# Side-chain swaps in a nanobody against a DUF177 domain-containing protein

The target was a bacterial DUF177 domain-containing protein.

Target sequence: MSEKKNVLAPFLLAFAGLKEGVHHFNRDISSKFFDAFNYTEFNSAALFVEIDLTKKANMLEVRFTVSGNVRVSCDLTNELFDLPLTPTHEFLVKFGGEFNDENEHLLILPHGSHHLDLAQTLFETIVLAVPQKKVHPGIENGSLQSDLLDRLDKLYPGESINESEITDPRWDALKKLKKD

Starting nanobody, numbered sequentially rather than by an antibody scheme: EVQLVESGGGLVQAGGSLRLFCAASGFTYIYPLMAWLRQAPGKRREWVADITYLGRAYYADSVKDRFTISRDNAKNTVSLQMNSLKPEDTAIYFCARTDKSLVDSPPGDIAVYDYWGQGTQVTVSS

Predicted complex (target, then binder):
């Protein structure tokens, strides 16, 4: 059994034997989950998902709520920080002739399906919750310490940082510190 | 040392209210499913309510609309507000929690709980 199959197996839910009504599932989502998708933008991950599956006569209702942190690089400084994520997603599962996931709120499974694979939907929900611009909280509140500036001075003594690489106004303060 | 400690039990007249509390300490797993269960004299232990880490609550039919489970994750506590109490609610009430995330169960599945408190007595007089 491959390591990828073992890591994703907890997200393959058997629903055929469930009685009608609400069913609760929860799962930890670790860095290995993202490794299985060859997704390298998270340095590490510690997330938790709650899954409510409501089984009805001819359909399922699925809702999941994710909570936890991913460790990402700051887009301005490349410094690692923990980014909290709390995305939610819900969708219906109906049964038809062939698999179809084109609508993010409706999944079609073939008639006679016994399992619901949530791994891809969870992966997409989490990745899409990450802001396109990821900035260390210290920079946003003006509390960034001089450690990054000290490292830049060690690496590039006497040189200014190229303005074309940075578009954030706070980058101007770094350039002034370097000149001073 | 892990502990679950219940409190708030006592004697109350029918139609009255009580609020139970459970404090959890010493645990390292932080995403538990938490529950209240009860055992009346001569009866099997019965599920009353559970609540997920993110606050979704489920209730046994016998207590629905009368009892409310809630939790405070910062304080590691869970509580049960019991209103409109009946003599049938007389029991020892137990707090329970899971120790891992891989919980595959309908609401009310007692087998999922890894830790139990010592219980607190609730007595409802007519």
């Amino acid at each position: 059994m491959s390591e990828k199959k073992n890591v994703l197996a907890p997200f393959l839910l058997a629903f055929a034997g469930l009685k009608e009504g609400v069913h609760h599932f929860n799962r930890d989502i670790s860095s290995k989950f993202f490794d299985a998708f060859n997704y390298t933008e998270f340095n590490s991950a510690a997330l938790f998902v709650e899954i409510d599956l409501t089984k009805k006569a001819n359909m399922l209702e699925v809702r999941f709520t994710v909570s936890g942190n991913v460790r990402v690089s700051c887009d301005l400084t490349n410094e690692l920080f923990d980014l909290p994520l709390t995305p939610t997603h819900e969708f219906l599962v109906k049964f038809g002739g062939e698999f179809n996931d084109e609508n993010e709120h409706l999944l079609i499974l073939p008639h006679g399906s016994h399992h619901l694979d949530l791994a891809q939907t969870l992966f997409e929900t989490i990745v899409l919750a990450v802001p396109q611009k990821k900035v260390h909280p210290g920079i946003e509140n003006g509390s960034l310490q001089s450690d990054l500036l000290d490292r830049l001075d060690k690496l590039y003594p006497g040189e200014s940082i190229n303005e074309s690489e940075i578009t954030d106004p706070r980058w101007d303060a770094l350039k002034k510190l370097k000149k001073d | 040392e892990v502990q679950l400690v219940e409190s708030g039990g006592g004697l109350v007249q029918a139609g009255g209210s009580l609020r139970l509390f459970c404090a959890a300490s010493g645990f390292t797993y932080i995403y538990p499913l938490m529950a209240w269960l009860r055992q009346a004299p001569g009866k099997r232990r019965e599920w009353v309510a559970d609540i997920t880490y993110l606050g979704r609550a489920y209730y046994a039919d016998s207590v629905k609309d009368r009892f409310t489970i809630s939790r405070d994750n910062a304080k590691n506590t869970v509580s049960l507000q019991m209103n409109s109490l009946k003599p049938e609610d007389t029991a020892i009430y137990f707090c329970a929690r899971t120790d891992k995330s891989l919980v595959d169960s309908p609401p009310g599945d007692i087998a999922v709980y890894d830790y139990w408190g010592q219980g607190t007595q609730v007595t409802v007089s007519s």

Every structure and effect on binding described here was computed by a predictive model, not measured.

## Candidate 1: T52H

Replacing Thr52 in the binder's CDR2 with histidine was predicted to weaken binding relative to the starting design, which served as the baseline. Threonine had rested against target Glu50 and hydrogen-bonded to it. With histidine, the model could not place the nanobody reliably. Histidine can also donate a hydrogen bond, so the likely difficulty was the size and geometry of its ring.

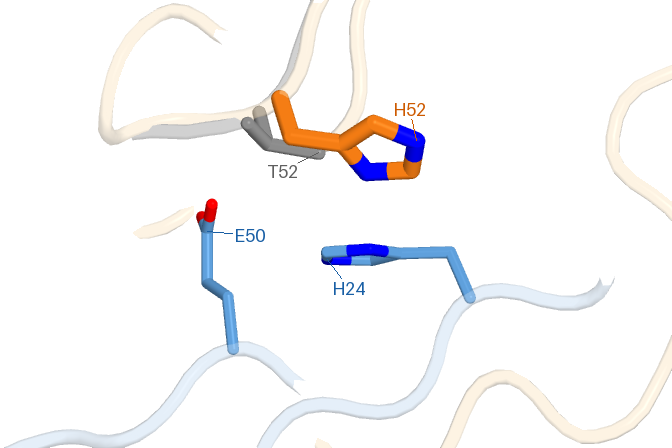
T52H beside target His24 and Glu50, with the old side chain in gray, the new one in orange and target residues in blue. Here and below, any dashes link polar atoms that lie close in one sampled model; the text follows the consensus of the predictions, so the two can differ.

## Candidate 2: T52K

Lysine at the same position also made the nanobody less likely to bind, by the model. A positive charge beside target Glu50 looks attractive on paper, but no dependable pose emerged. Lysine carries its charge at the end of a long chain and may have overshot a carboxylate that the short threonine already reached.

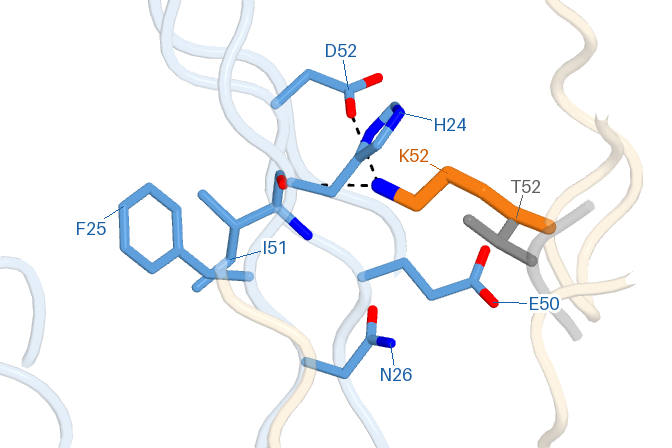
T52K with target His24, Phe25, Asn26, Glu50, Ile51 and Asp52.

## Candidate 3: L33N

Swapping Leu33 in CDR1 for asparagine was predicted to be deleterious. The leucine had no consistent contact with the target, and the variant's placement was uncertain, so the contacts did not explain the loss. One possibility is that a polar amide disturbed packing within the nanobody's own loops.

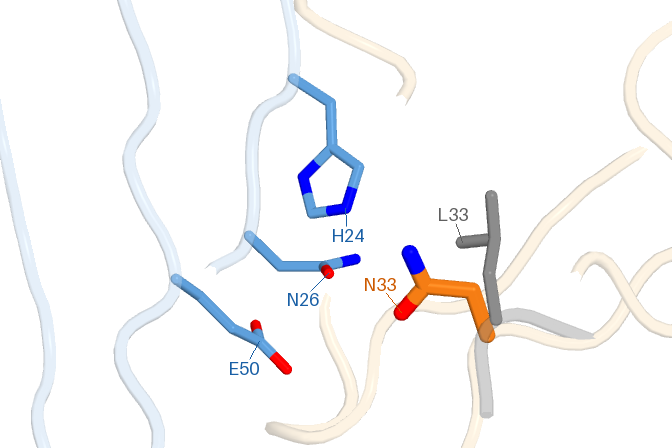
L33N laid onto the baseline pose, near target His24, Asn26 and Glu50.

## Candidate 4: L102V

Shortening Leu102 in CDR3 to valine was predicted to be neutral. Leucine had packed against target Arg27, whereas valine only grazed His24, Asn26 and Arg27. The neighboring binder Ser101 also lost its hydrogen bond to target Asp28. Neither original contact seemed to contribute much, and the baseline kept its leucine.

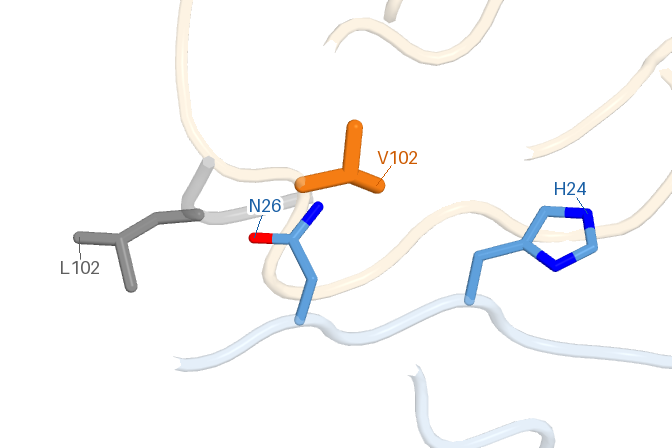
L102V near target His24 and Asn26, with the old binder laid onto the new pose.

## Candidate 5: I30R

With arginine in place of CDR1 Ile30, the modelled interface was about as good as before. Neither side chain engaged the target steadily, so the added charge found no lasting partner there. The hydrogen bond from binder Ser101 to target Asp28 again disappeared without evident cost. The swap was not kept.

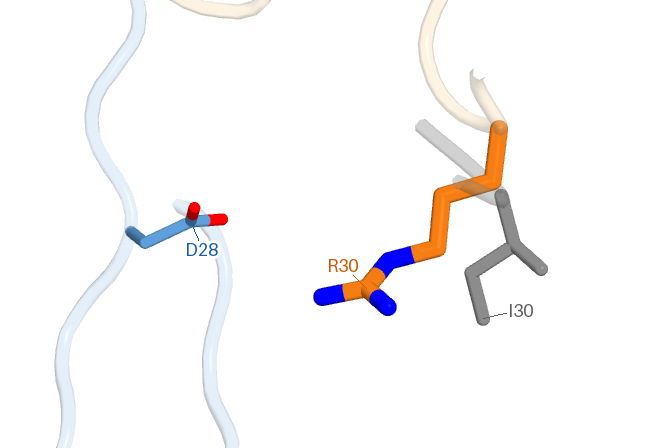
I30R shown with target Asp28.

## Candidate 6: R56L

Exchanging Arg56 in CDR2 for leucine was predicted to diminish binding. Arginine had formed salt bridges with target Glu50 and Asp52, despite lying close to the like charge of target Arg63. Leucine could make neither bridge, and the model no longer settled on a pose. Pairing with the acids apparently mattered more than any repulsion from Arg63.

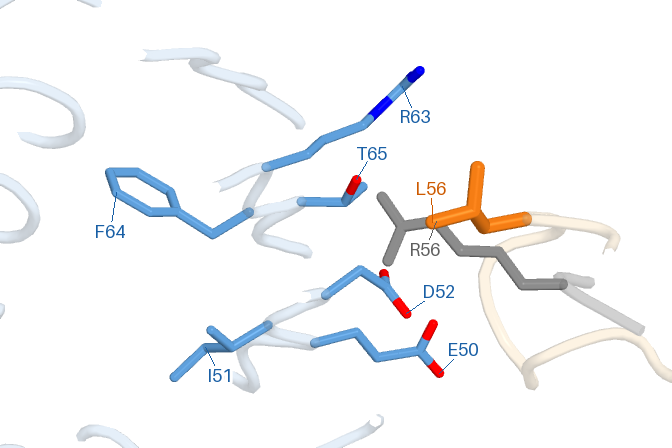
R56L among target residues including Glu50, Asp52, Arg63 and Thr65.

## Candidate 7: Y31R

Replacing Tyr31 in CDR1 with arginine was predicted to strengthen binding, and this candidate became the baseline. Tyrosine had simply packed against target Phe48. Arginine preserved that packing and added a salt bridge to target Asp28. That combination probably explained the gain, since arginine can lie against an aromatic ring while its charged tip reaches an acid.

Elsewhere, binder Asp50 gained a hydrogen bond to target His24, binder Ser105 packed against that histidine, and binder Tyr58 against target Asp52. Binder Thr52 stopped packing on target Glu50, though their hydrogen bond remained, and binder Ser101 lost its bond to Asp28.

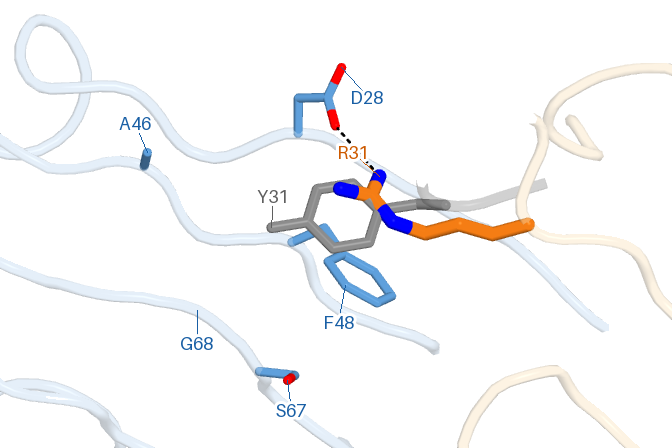
Y31R with target Asp28, Ala46, Phe48, Ser67 and Gly68.

## Candidate 8: Y53G

The modelled interface deteriorated when Tyr53 in CDR2 became glycine. The backbone hydrogen bond to target Glu50 survived, but the packing on Phe48 went with the ring. Binder Arg31 also lost its salt bridge and Ser105 its packing on target His24, and new hydrogen bonds from binder Ser101 to target Asn26 did not compensate. The tyrosine may therefore have helped position Arg31 as well as covering Phe48.

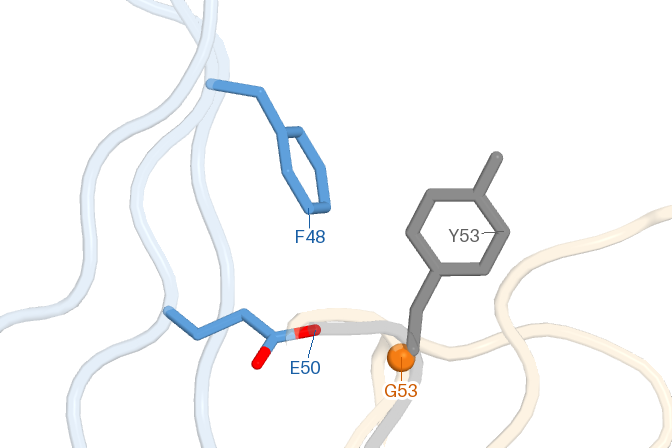
Y53G beside target Phe48 and Glu50.

## Candidate 9: T52N

Asparagine in place of binder Thr52 was predicted to weaken binding severely. In this baseline, threonine packed against target His24 while hydrogen-bonding to Glu50. The variant yielded no trustworthy arrangement of the two proteins. Polarity alone was evidently insufficient, and even a modestly larger side chain may have fitted poorly between those two residues.

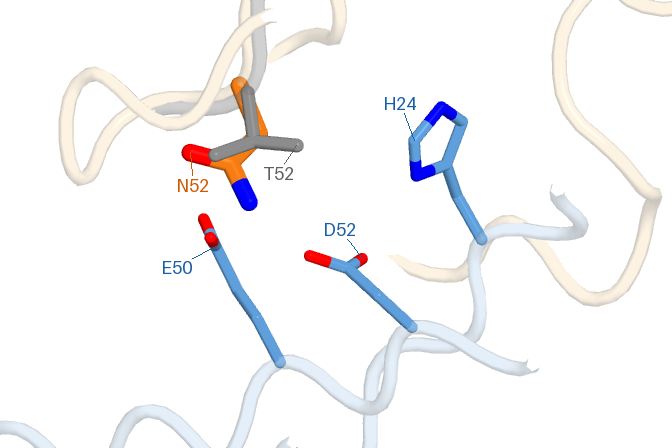
T52N laid onto the baseline pose, with target His24, Glu50 and Asp52.

## Candidate 10: P106L

Changing Pro106 in CDR3 to leucine left predicted binding essentially unchanged. Proline had only brushed target Val22 and His23, while leucine packed against Lys19 and His23. The extra contact brought no net benefit, perhaps because it only offset the loss of proline's backbone rigidity. The baseline stayed as it was.

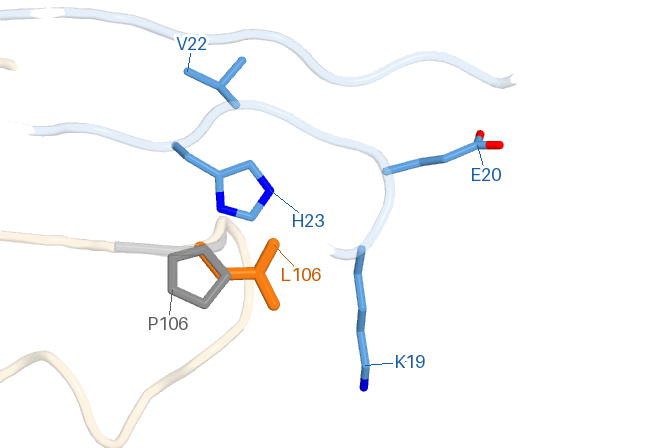
P106L near target Lys19, Glu20, Val22 and His23.

## Candidate 11: L33T

Threonine at binder position 33 was predicted to be neutral and was not carried forward. Leu33 touched target His24 in this baseline, but threonine made no steady contact, and the pose shifted. Binder Asp50 lost its hydrogen bond to His24, while binder Tyr58 and Asp104 lost packing on target Asp52 and Phe25, respectively.

In exchange, binder Ser101 paired its backbone with that of target Asn26, and binder Leu102 settled against target His23 and Phe25. These changes seemingly cancelled out. Asparagine had been tried on a different baseline, so the two polar swaps were not directly comparable.

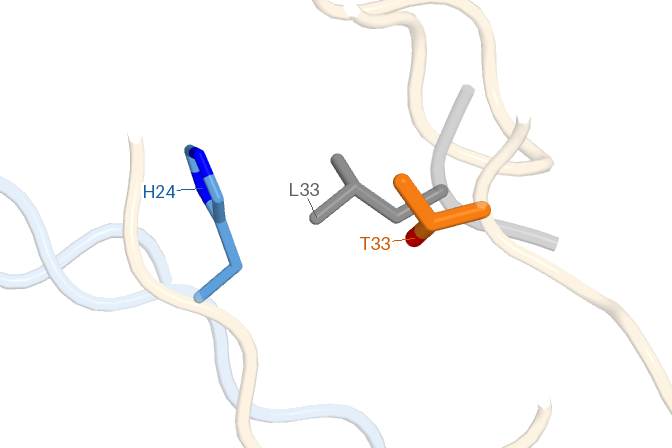
L33T shown with target His24.

## Candidate 12: R31W

By the model, the nanobody was far less likely to bind with tryptophan replacing Arg31. Tryptophan could not reproduce the salt bridge to target Asp28, and the pose was too uncertain to show whether it reached Phe48. The bulky indole may also have been hard to accommodate, although the smaller tyrosine ring had fitted here.

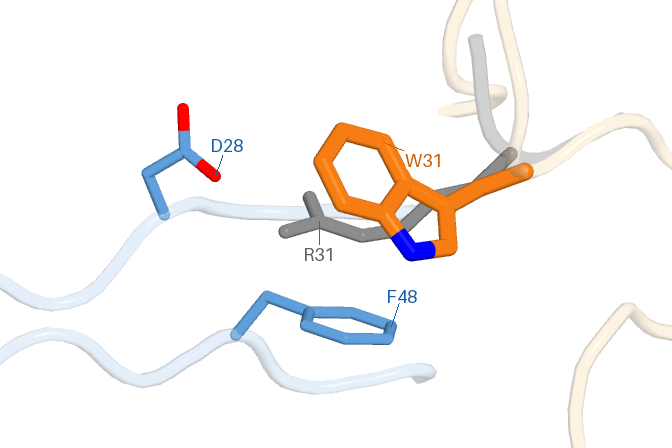
R31W laid onto the baseline pose, beside target Asp28 and Phe48.

## Candidate 13: L54A

Trimming Leu54 in CDR2 to alanine was predicted to be strongly deleterious. Leucine had lain across target Phe48, Glu50, Thr65 and Ser67, with a backbone hydrogen bond to Glu50. Alanine could in principle keep that bond, yet the model found no convincing placement. A lone methyl group was presumably too small to cover this patch of the target's strands.

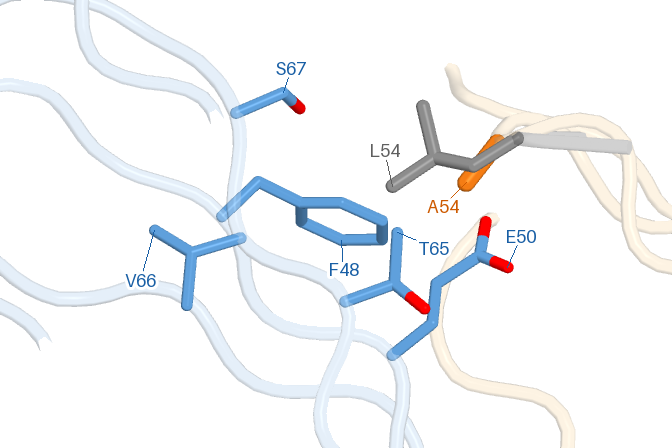
L54A with target Phe48, Glu50, Thr65, Val66 and Ser67.

## Candidate 14: R31L

Putting leucine in place of binder Arg31 was predicted to diminish binding. Leucine still packed on target Phe48 but offered no charge to Asp28. Binder Tyr53 also lost its packing on Phe48, while Thr52 regained packing on target Glu50. As with the original tyrosine, hydrophobic contact alone appeared to be worth less than contact plus a salt bridge.

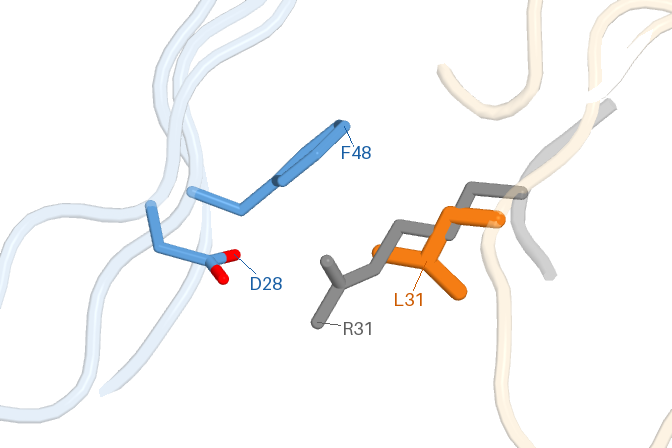
R31L beside target Asp28 and Phe48.

## Candidate 15: R31V

With valine at position 31, the modelled interface again deteriorated. The short, branched side chain kept neither the bridge to target Asp28 nor the contact with Phe48, and binder Ser105 lost its packing on target His24. Binder Arg56 gained packing on target Asp52, and binder Val103 a backbone hydrogen bond to target Asn26, but these apparently could not replace the reach and charge of Arg31.

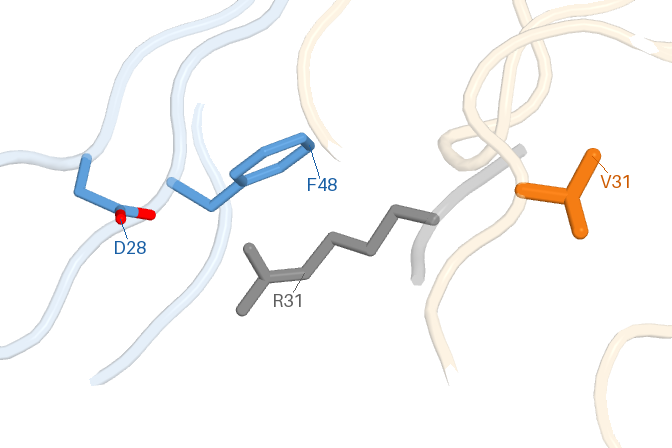
R31V shown with target Asp28 and Phe48.

## Candidate 16: T52K

The lysine swap at binder Thr52, now on the baseline carrying Arg31, was predicted to weaken binding greatly. It removed the threonine that touched target His24 and bonded to Glu50, and once more the complex could not be modelled with confidence. Histidine, asparagine and lysine are all larger than threonine, so limited space was a plausible common cause.

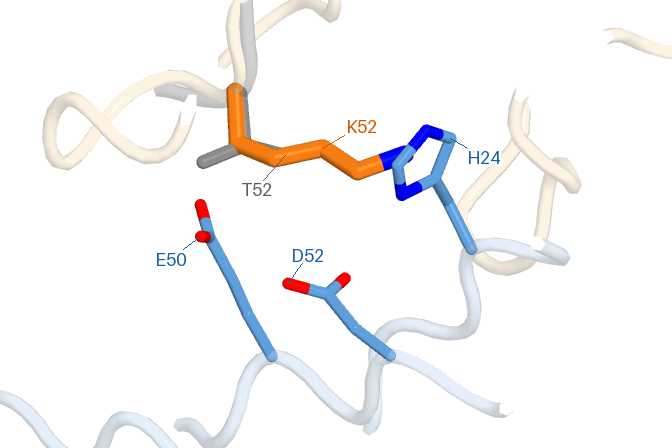
T52K laid onto the baseline pose, near target His24, Glu50 and Asp52.

## Candidate 17: P106Y

Tyrosine in place of CDR3 Pro106 was predicted to boost binding by a large margin, and it joined Arg31 in the baseline. Where proline had made only glancing contact, tyrosine packed against target Lys19, Gly21 and His23 and hydrogen-bonded to the backbone of Glu20. Next door, binder Pro107 traded packing on target Gly21 for His24, while binder Ser105 lost its packing on His24.

Leucine had reached Lys19 and His23 without benefit. The difference therefore probably lay in tyrosine's broad ring and its hydroxyl, which together could cover the target loop and fasten onto its backbone.

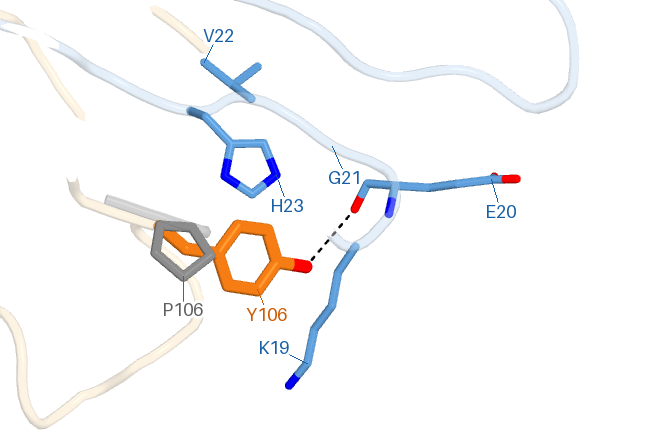
P106Y with target Lys19, Glu20, Gly21, Val22 and His23.

## Candidate 18: P107V

The modelled interface improved when Pro107 in CDR3 became valine, and the swap was kept. Valine preserved the packing on target Val22 and His24 and added a hydrogen bond between its backbone and that of Val22. Proline has no amide hydrogen to donate, so restoring one was a likely source of the gain. Binder Arg56 lost a hydrogen bond to target Thr65, which did not cancel the benefit.

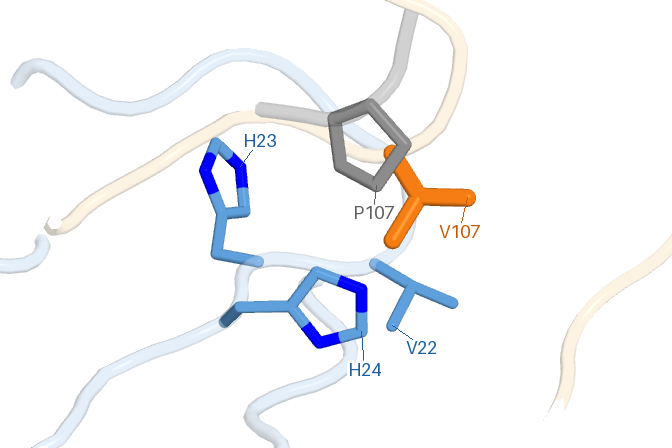
P107V beside target Val22, His23 and His24.

## The resulting design: Y31R/P106Y/P107V

Candidate 18 ranked best in the series. Its interface was modelled with confidence, and it was predicted to bind far better than the starting nanobody.

Final sequence: EVQLVESGGGLVQAGGSLRLFCAASGFTYIRPLMAWLRQAPGKRREWVADITYLGRAYYADSVKDRFTISRDNAKNTVSLQMNSLKPEDTAIYFCARTDKSLVDSYVGDIAVYDYWGQGTQVTVSS

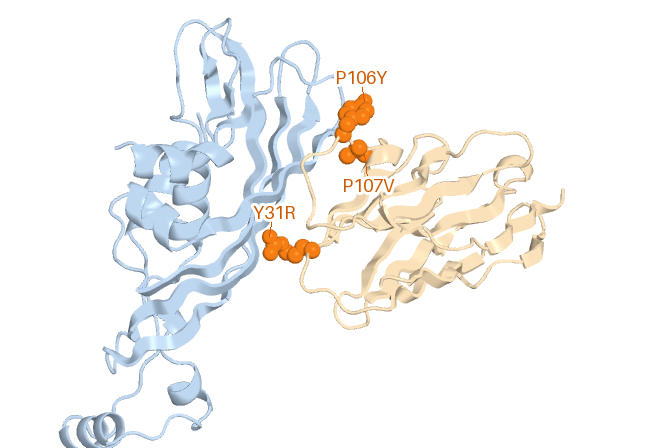
The whole Y31R/P106Y/P107V complex, with the target in pale blue, the binder in pale orange and the swapped side chains as orange spheres.

## What the predictions favored against this target

In CDR1, the predictions favored arginine at binder position 31, where it could both touch target Phe48 and pair with Asp28. Tyrosine, leucine, valine and especially tryptophan fell short. Placement mattered, because arginine at position 30 added nothing.

In CDR2, they favored a small hydrogen-bonding threonine at 52 against target His24 and Glu50, tyrosine at 53 on Phe48, and a full-sized hydrophobic leucine at 54 across Phe48, Glu50, Thr65 and Ser67. Arginine at 56 supplied a positive charge for target Asp52. Binder Asp50 and Tyr58 added hydrogen bonds to target His24 and Asp52, respectively, though neither was varied.

In CDR3, they favored tyrosine at 106 against the target loop from Lys19 to Gly21, and valine at 107, with a backbone free to pair with target Val22. This extended the backbone pairing between binder Ser105 and target His24, beside the salt bridge from binder Asp104 to target Arg27. Positions 104 and 105 went untested, while 102 tolerated valine.

By the model, the swaps to avoid were larger side chains at 52, truncations at 53 or 54, loss of the positive charge at 31 or 56, and asparagine at 33. Each favorable swap kept or extended the packing at its position while adding a specific salt bridge or hydrogen bond.